The target is a DUF6314 domain-containing protein from Alteromonadaceae.

Target sequence: MNSNNSTGRDLETAATSGNGSPSCLEDFVGAWQLNRQILQSSGEAFLFKGQANFTWSDSHLLYHESGLVTAPDGRALQAERTYLWRQQASGKIDVLFDDNRYFHTFSTAEPRAEHLCGDDHYVVNYVIDHWPRWESTWQVTGPRKDYKMISLYQRA

Starting binder: GKIKLTLPDDDEIIAIIIEEIDGDIIRLTIIGKDDDGNEFKIKASIKGSKITPDDATNKKVPNVKEILEKVKLLLDENLPLWFPVR

Folding the sequences together gives this model.
């Protein structure tokens, strides 16, 4: 049975970037190192360093992220958040809030989406063409919001 | 989904949970620790510049006003972390 005996082989690089893209929801499964920058229009930035995990729950992936947020003045907060990801029959990926309410949909062919919440407009772009490194960028505008959130993922 | 903020360096506030954002109203739960080390829970709402405790709070919590003002300040400083929860 054990054909996975690769004696003497260690991980040679910690960060690997490629030219591929994910083809399906399963490609996201597992643990990810997550580094995030939230850029205010004022020029101030919040930094986040942590991890994200996609795990199967029935027919969808449970996405859980957690980590440390550093505010511009150096104060730190621990933050966490959960979403649900599921794949449509068409191949498109739905992202839902953890109570199953709709958030947005994207595809690997058109990796962008929008979401309206009251007067706030959320636009996301996914950059997934250097798999397994990938990122998301949210642009958020509204009466009291004007920021950009850049999230960088790499295998943990 | 909920947003949970944990304050590891705070003596009193353990966590702030953003339960719901419904238009211009933010509903939250504050989990804290009193001087005796007992946990307490405050349910509150933010509308505009005002934060108020919800009537459904069953336990008398010392210094509720001071706790709410502290939480409001913390949330104002960290507002960009509030993605939609509904």
């Amino acid at each position: 049975m054990n054909s996975n005996n690769s004696t003497g082989r260690d991980l040679e690089t910690a960060a690997t970037s490629g030219n591929g893209s994910p083809s399906c929801l399963e490609d996201f499964v597992g643990a990810w190192q997550l580094n995030r920058q939230i850029l205010q229009s004022s020029g101030e930035a919040f930094l986040f360093k942590g991890q994200a995990n996609f795990t199967w729950s029935d027919s969808h992936l449970l996405y859980h992220e957690s980590g440390l947020v550093t505010a511009p003045d150096g104060r730190a907060l621990q933050a966490e958040r959960t979403y649900l990801w599921r794949q449509q029959a068409s191949g498109k990926i739905d992202v839902l809030f953890d109570d199953n309410r709709y958030f947005h949909t994207f595809s690997t062919a058109e990796p962008r989406a929008e979401h309206l919440c009251g007067d706030d407009h959320y636009v996301v772009n996914y950059v997934i063409d250097h798999w397994p490194r990938w990122e998301s960028t949210w642009q958020v505008t509204g009466p009291r919001k004007d920021y950009k959130m850049i999230s960088l993922y790499q295998r943990a | 989904g909920k947003i949970k903020l944990t304050l590891p360096d705070d003596d009193e506030i353990i966590a702030i949970i953003i339960e719901e954002i419904d238009g211009d109203i933010i509903r939250l739960t504050i989990i804290g620790k009193d001087d005796d080390g007992n946990e307490f829970k405050i349910k509150a709402s933010i509308k505009g510049s005002k934060i108020t405790p919800d009537d459904a709070t069953n336990k008398k919590v010392p210094n509720v006003k001071e706790i709410l003002e502290k939480v409001k300040l913390l949330l104002d400083e960290n507002l960009p972390l509030w993605f939609p929860v509904r």

Every structure and binding change described here is a computer prediction, not an experimental observation.

## Step 1: Gly1 and Pro84

Problem: Does G1H with P84V improve predicted binding?

Solution: No, it makes it worse. In the working design, the binder's Gly1 backbone hydrogen-bonds to target Asp98, and its loop residue Pro84 rests on target Tyr122. The variant has no reliable pose, and either mutation could be responsible.

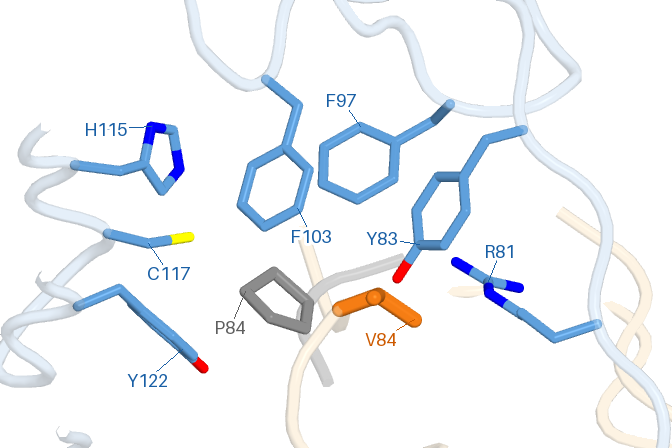
P84V near target Tyr122 and Cys117, with the old side chain gray, the new one orange and target residues blue. The close-ups each come from a single predicted structure, whose polar contacts are dashed; the discussion ignores those that don't recur across predictions.

## Step 2: Gly1 and Pro84

Problem: G1K with P84L would impair recognition of the target. True?

Solution: True, recognition is predicted to suffer. Lysine could in principle pair with target Asp98, and leucine could cover Tyr122, but no dependable complex emerges to support either idea.

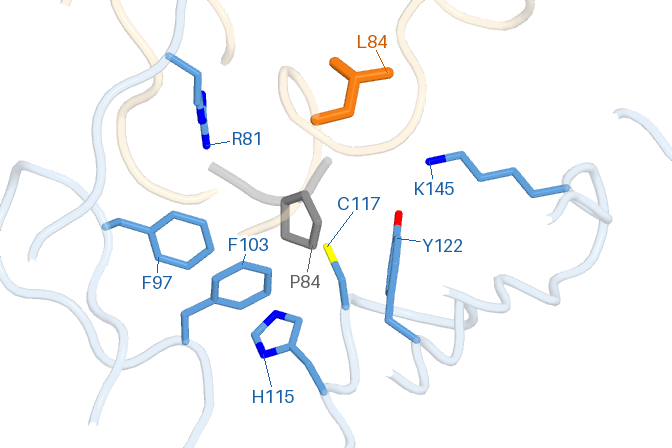
P84L among target Phe97, Cys117 and Tyr122.

## Step 3: Pro80

Problem: Can the P80K variant out-bind the working design?

Solution: No, it is predicted to fall short. Pro80, in the binder's second helix, nestles against target Ile38, Gln40, Phe46 and Tyr147. The variant's placement is uncertain, but a long, charged lysine probably suits this largely nonpolar patch poorly.

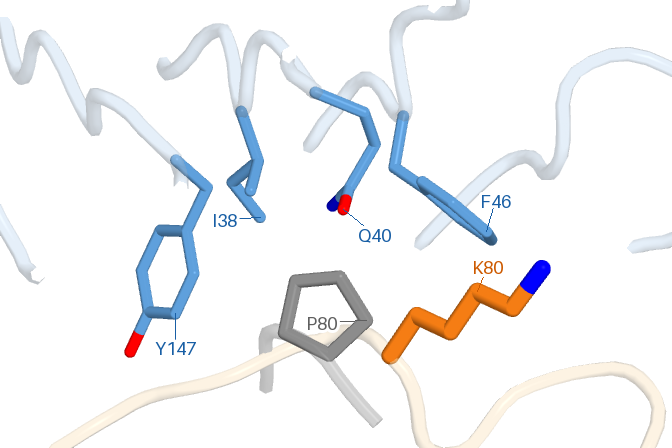
P80K beside target Ile38, Gln40, Phe46 and Tyr147.

## Step 4: Leu81

Problem: What is the predicted effect of L81E on binding?

Solution: Negative. The binder's helical Leu81 lies against target Ile38 and Val69. Glutamate yields no trustworthy pose, plausibly because a charge loses its contact with water beside these hydrophobic side chains.

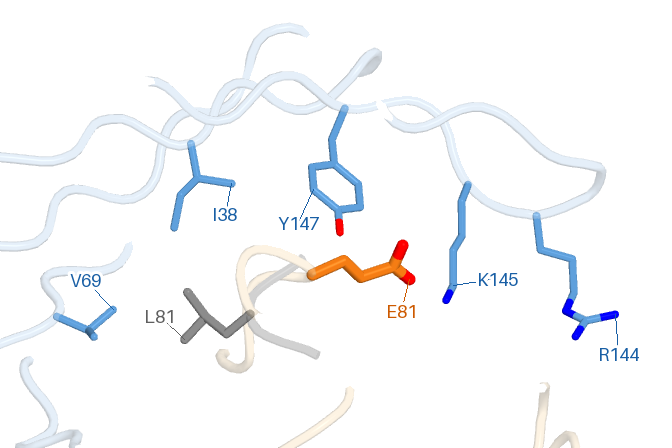
L81E near target Ile38, Val69 and Tyr147.

## Step 5: Leu5

Problem: Does L5F improve predicted binding?

Solution: No, it is roughly neutral. In the binder's first strand, phenylalanine meets target Ala79 just as leucine does. The larger ring finds no new partner, while binder Asn78, Leu81 and Phe83 lose contact with target Leu77, Val69 and Trp138, respectively. The working design keeps Leu5.

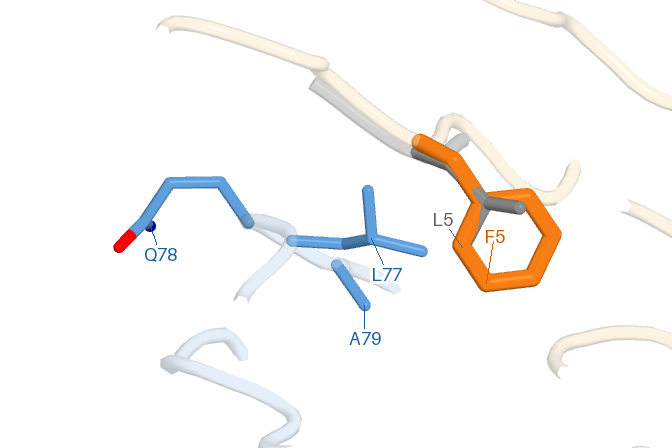
L5F alongside target Leu77, Gln78 and Ala79.

## Step 6: Pro84

Problem: P84D would impair recognition of the target. True?

Solution: True, the model predicts poorer recognition and cannot settle on a pose. Aspartate likely replaces proline's nonpolar contact with target Tyr122 poorly, and it also removes a constraint on the binder's loop.

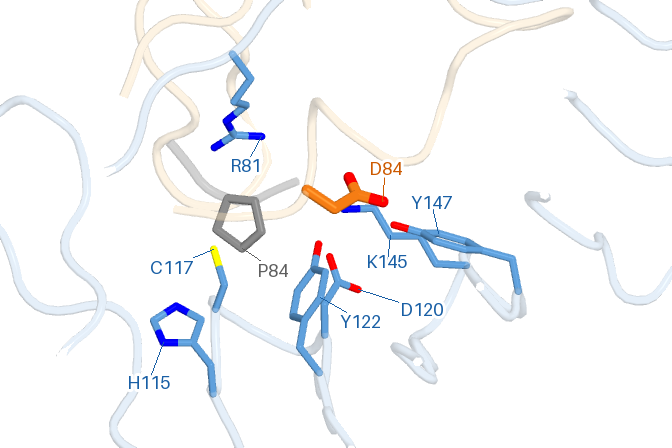
P84D laid onto the working design's pose, near target Tyr122 and Lys145.

## Step 7: Pro8

Problem: Can the P8K variant out-bind the working design?

Solution: No, its predicted binding is weaker, with no convincing pose. The binder's Pro8 only grazes target Ala76, so contacts do not explain the loss. Proline may help shape the loop that follows the first strand.

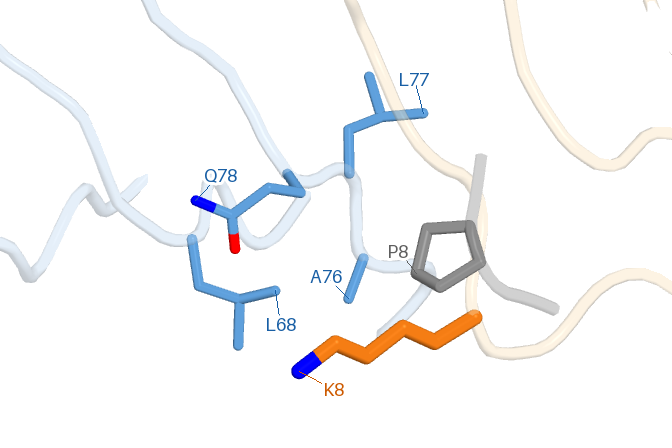
P8K near target Ala76, Leu77 and Gln78.

## Step 8: Val85

Problem: What is the predicted effect of V85A on binding?

Solution: Neutral. The binder's loop residue Val85 merely brushes target Phe97. Alanine skims that residue along with target Arg81, His115, Cys117 and Tyr122, so little seems lost or gained. Valine stays in the working design.

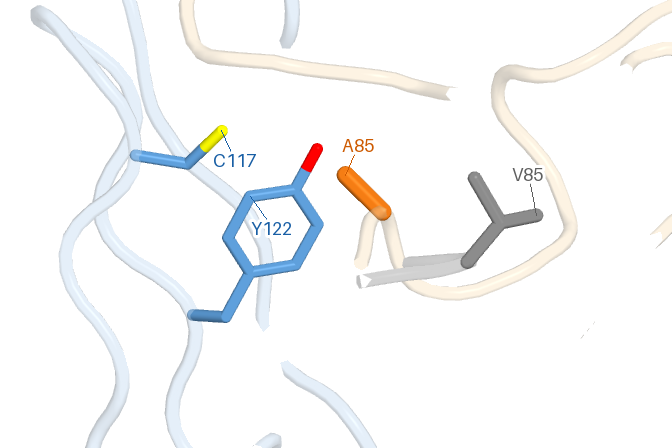
V85A near target Cys117 and Tyr122, with the old binder laid onto the new pose.

## Step 9: Trp82, Pro84 and Val85

Problem: Do W82Y, P84D and V85N together improve predicted binding?

Solution: No, they make it worse and leave the pose in doubt. Binder Trp82 and Val85 have only glancing contacts, with target Tyr147 and Phe97. P84D is unfavorable alone and could account for the result, so little is learned about the other two.

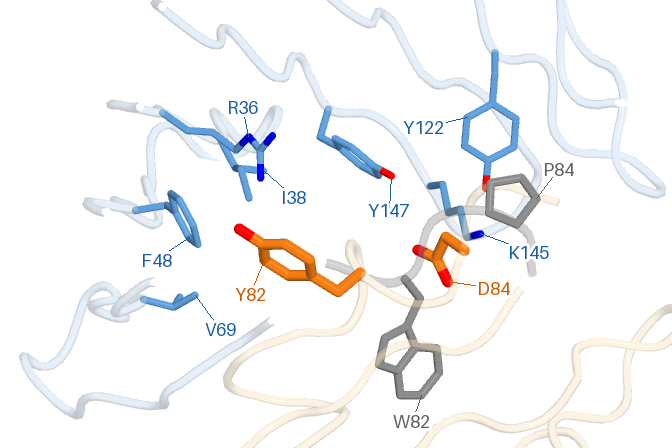
P84D and W82Y laid onto the working design's pose, near target Ile38, Tyr122 and Tyr147.

## Step 10: Pro84 and Arg86

Problem: P84A with R86E would impair recognition of the target. True?

Solution: Not true; predicted recognition holds steady. The binder's terminal Arg86 lies against the like-charged target Arg101. As the pose shifts, Glu86 forms a salt bridge with Arg101, makes a backbone hydrogen bond to target His115 and touches Cys117. Binder Ala84 trades proline's packing for backbone hydrogen bonds to target Tyr122 and Lys145.

Binder Trp82 also gains target Ile38, and Val85 gains Phe97 and Phe103, while Leu81 loses Val69. The added contacts bring no net predicted benefit, and neither mutation is kept.

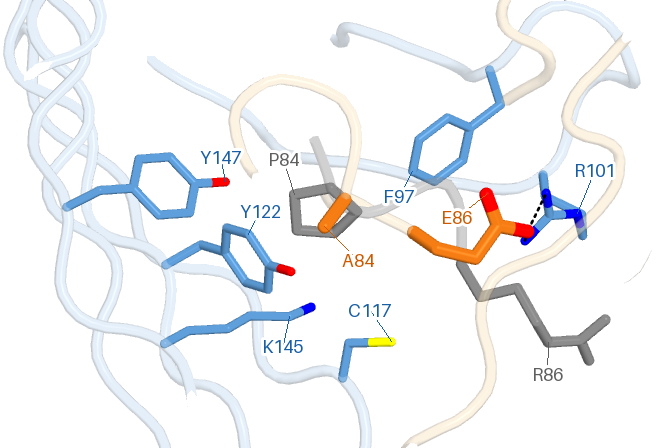
R86E and P84A near target Arg101, Cys117 and Tyr122, with the old binder laid onto the new pose.

## Step 11: Trp82 and Phe83

Problem: Can the variant with W82D and F83Y out-bind the working design?

Solution: No, it is expected to bind less well, and its pose is unresolved. The binder's Phe83 occupies a pocket of target Phe103, Tyr122, Trp138, Tyr147 and Met149. A hydroxyl may fit badly there, or the loop may not tolerate a charge in place of Trp82.

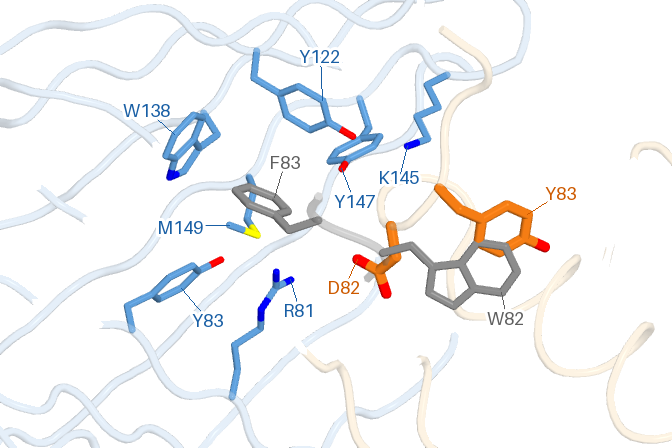
F83Y and W82D laid onto the working design's pose, near target Trp138, Tyr147 and Met149.

## Step 12: Phe83 and Val85

Problem: What is the predicted effect of F83P with V85N on binding?

Solution: Negative. The pair removes the binder's aromatic ring from the pocket and makes its light contact with target Phe97 polar. No credible pose results. Perhaps nothing else in this design compensates for the lost packing.

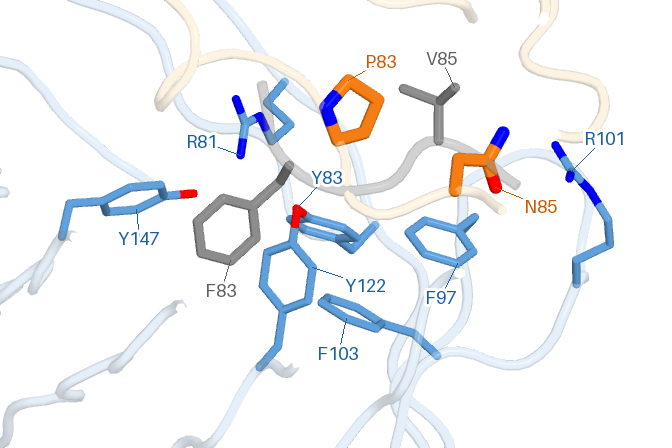
F83P and V85N near target Arg81, Phe97 and Phe103.

## Step 13: Glu77, Pro80 and Leu81

Problem: Do E77A, P80N and L81E together improve predicted binding?

Solution: No, they weaken it, and the complex becomes uncertain. The binder gives up the charge behind Glu77's salt bridge to target Arg75, and two nonpolar residues facing target Ile38 turn polar. L81E is unfavorable alone, so the cost of the others is unknown.

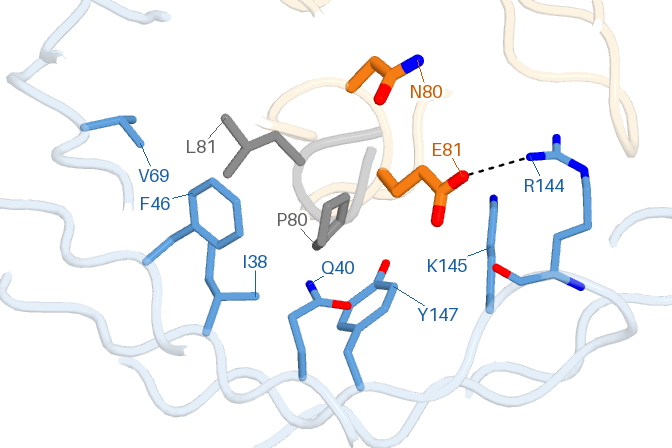
L81E and P80N near target Ile38, Phe46 and Val69.

## Step 14: Lys4 and Leu81

Problem: K4Y with L81G would impair recognition of the target. True?

Solution: True, recognition is predicted to decline, with no clear pose. Binder Lys4 lies against target Glu80 and pairs with it backbone to backbone, a bond tyrosine could also make. Glycine removes the side chain covering target Ile38 and Val69 and may loosen the helix, though either mutation could matter.

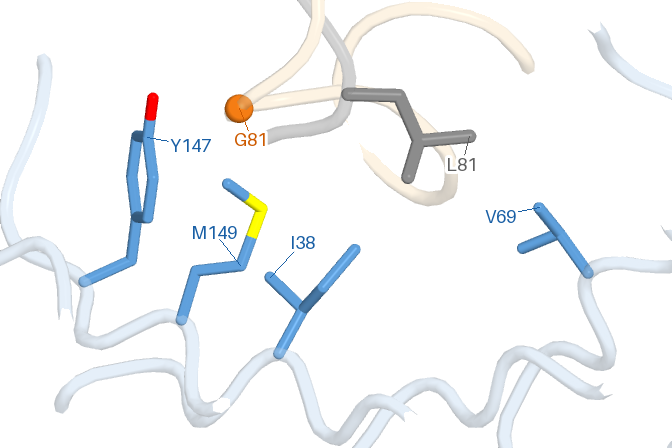
L81G beside target Ile38, Val69 and Tyr147.

## Step 15: Pro84

Problem: Can the P84L variant out-bind the working design?

Solution: No, it falls short in the prediction, again without a secure pose. This mutation is therefore unfavorable even without G1K. Hydrophobicity seems insufficient beside target Tyr122, where proline's compactness or rigidity may be what counts.

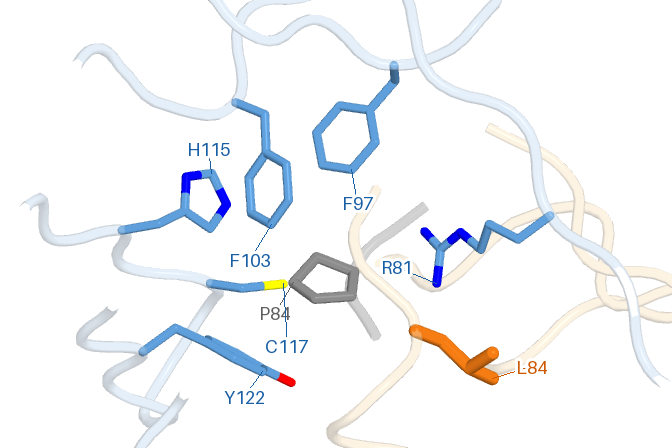
P84L laid onto the working design's pose, near target Cys117 and Tyr122.

## Step 16: Ile3, Asn78 and Phe83

Problem: What is the predicted effect of I3L, N78F and F83P together?

Solution: Positive, and strongly so. In the binder's helix, Asn78 touches only target Leu77, whereas Phe78 also reaches Phe46, Val69 and Ala71. Binder Leu3 preserves the contact with target Arg81. Pro83 keeps the backbone hydrogen bond to Arg81 and the packing on target Phe103, Trp138 and Met149, but lets go of Tyr122 and Tyr147. Binder Leu74 gains target Leu77 and Glu77 gains Phe46, while Leu81 loses Val69.

An aromatic ring covering a hydrophobic patch is a plausible source of the gain, and might explain why F83P is tolerated here, but no variant isolates it. All three mutations enter the working design.

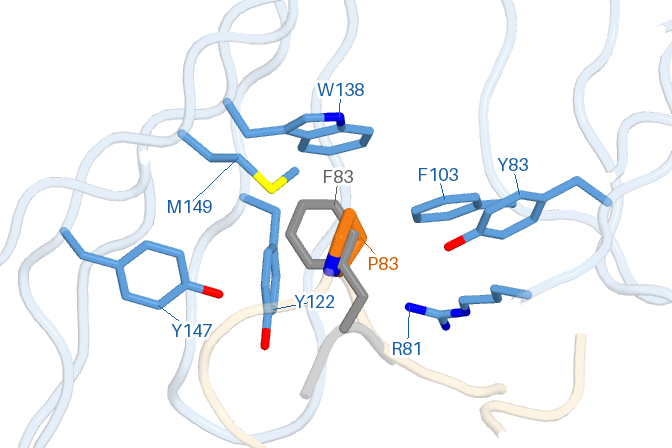
F83P among target Arg81, Phe103, Trp138 and Met149.

## Step 17: Leu74 and Val85

Problem: Does L74I with V85N improve predicted binding?

Solution: Yes. Binder Val85 now rests on target Arg81; asparagine instead hydrogen-bonds to it and lies against Phe97. Binder Trp82 gains a hydrogen bond to target Glu65. In the helix, Leu74's packing on target Leu77 fades to Ile74's faint contact with Arg75 and Leu77.

The new polar bonds may drive the gain, although the mutations are not separated. V85N also appears in two weaker variants, so its companions evidently matter. Both mutations are carried forward.

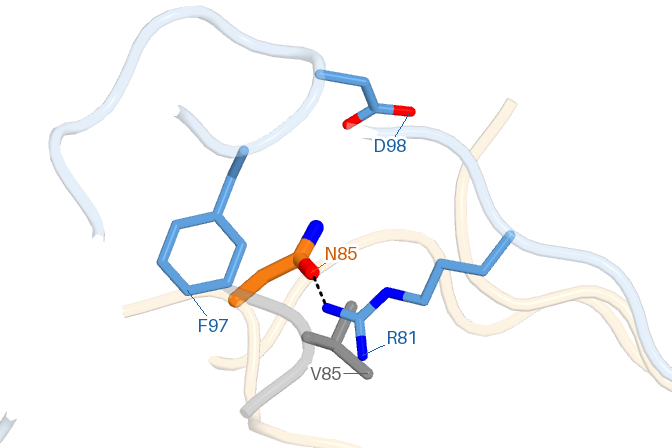
V85N beside target Arg81, Phe97 and Asp98.

## Step 18: Arg86

Problem: R86Q would impair recognition of the target. True?

Solution: Not true; recognition is predicted to improve. Like arginine, the binder's Gln86 makes a backbone hydrogen bond to target His115 and touches Cys117. Binder Pro80, Trp82 and Pro83 gain contacts with target Lys145, Phe48 and Tyr83, respectively. Removing a positive charge near target Arg101 may let the tail settle more closely. The mutation is kept.

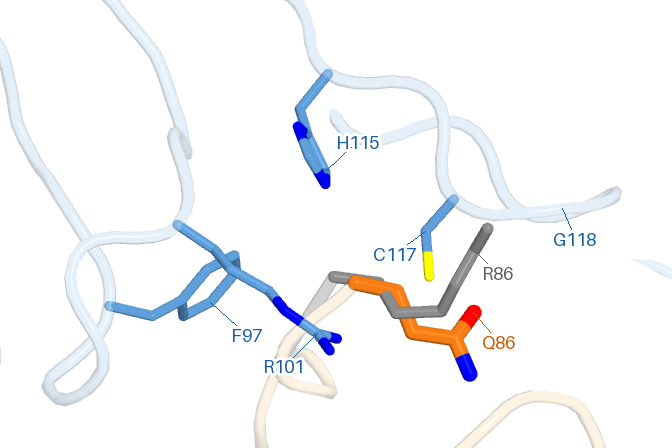
R86Q near target Arg101, His115 and Cys117.

## What this target wants

The best design carries I3L, L74I, N78F, F83P, V85N and R86Q. It is predicted to bind far better than the starting binder, with a confidently modelled interface.

Final binder: GKLKLTLPDDDEIIAIIIEEIDGDIIRLTIIGKDDDGNEFKIKASIKGSKITPDDATNKKVPNVKEILEKVKLILDEFLPLWPPNQ

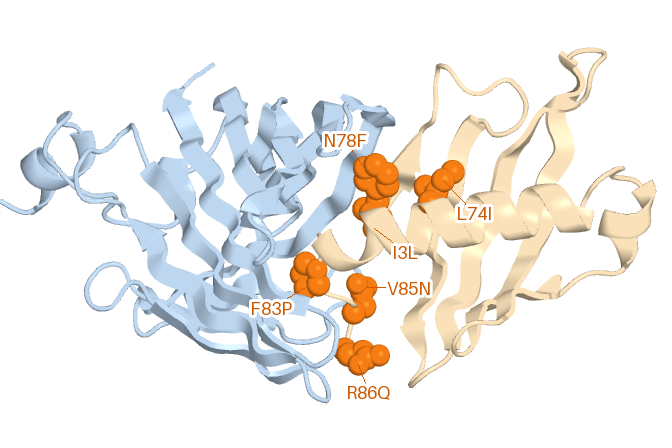
The final complex, with the target pale blue, the binder pale orange and the mutated side chains as orange spheres.

The predictions favor a binder strand whose positions 4 and 6 pair through the backbone with target Glu80 and Gln78, flanked by leucines at 3, 5 and 7. In the helix, they favor an aromatic Phe78 over target Phe46, Val69, Ala71 and Leu77, a compact Pro80, and a hydrophobic Leu81 against target Ile38. The binder's acidic Glu77 supplies a salt bridge to target Arg75.

In the binder's tail, the favored design has Trp82 spanning target Phe48, Val69 and Ala79 while bonding to Glu65, followed by prolines at 83 and 84 against the aromatic patch around target Tyr122. It ends in neutral, polar residues: Asn85 bonds to target Arg81 and Asp98, and Gln86 lies by His115 and Cys117.

The predictions argue against lysine at binder positions 8 or 80, glutamate at 81, and aspartate or leucine at 84. They also disfavor F83P with V85N on the otherwise unchanged starting binder, although both belong to the best design.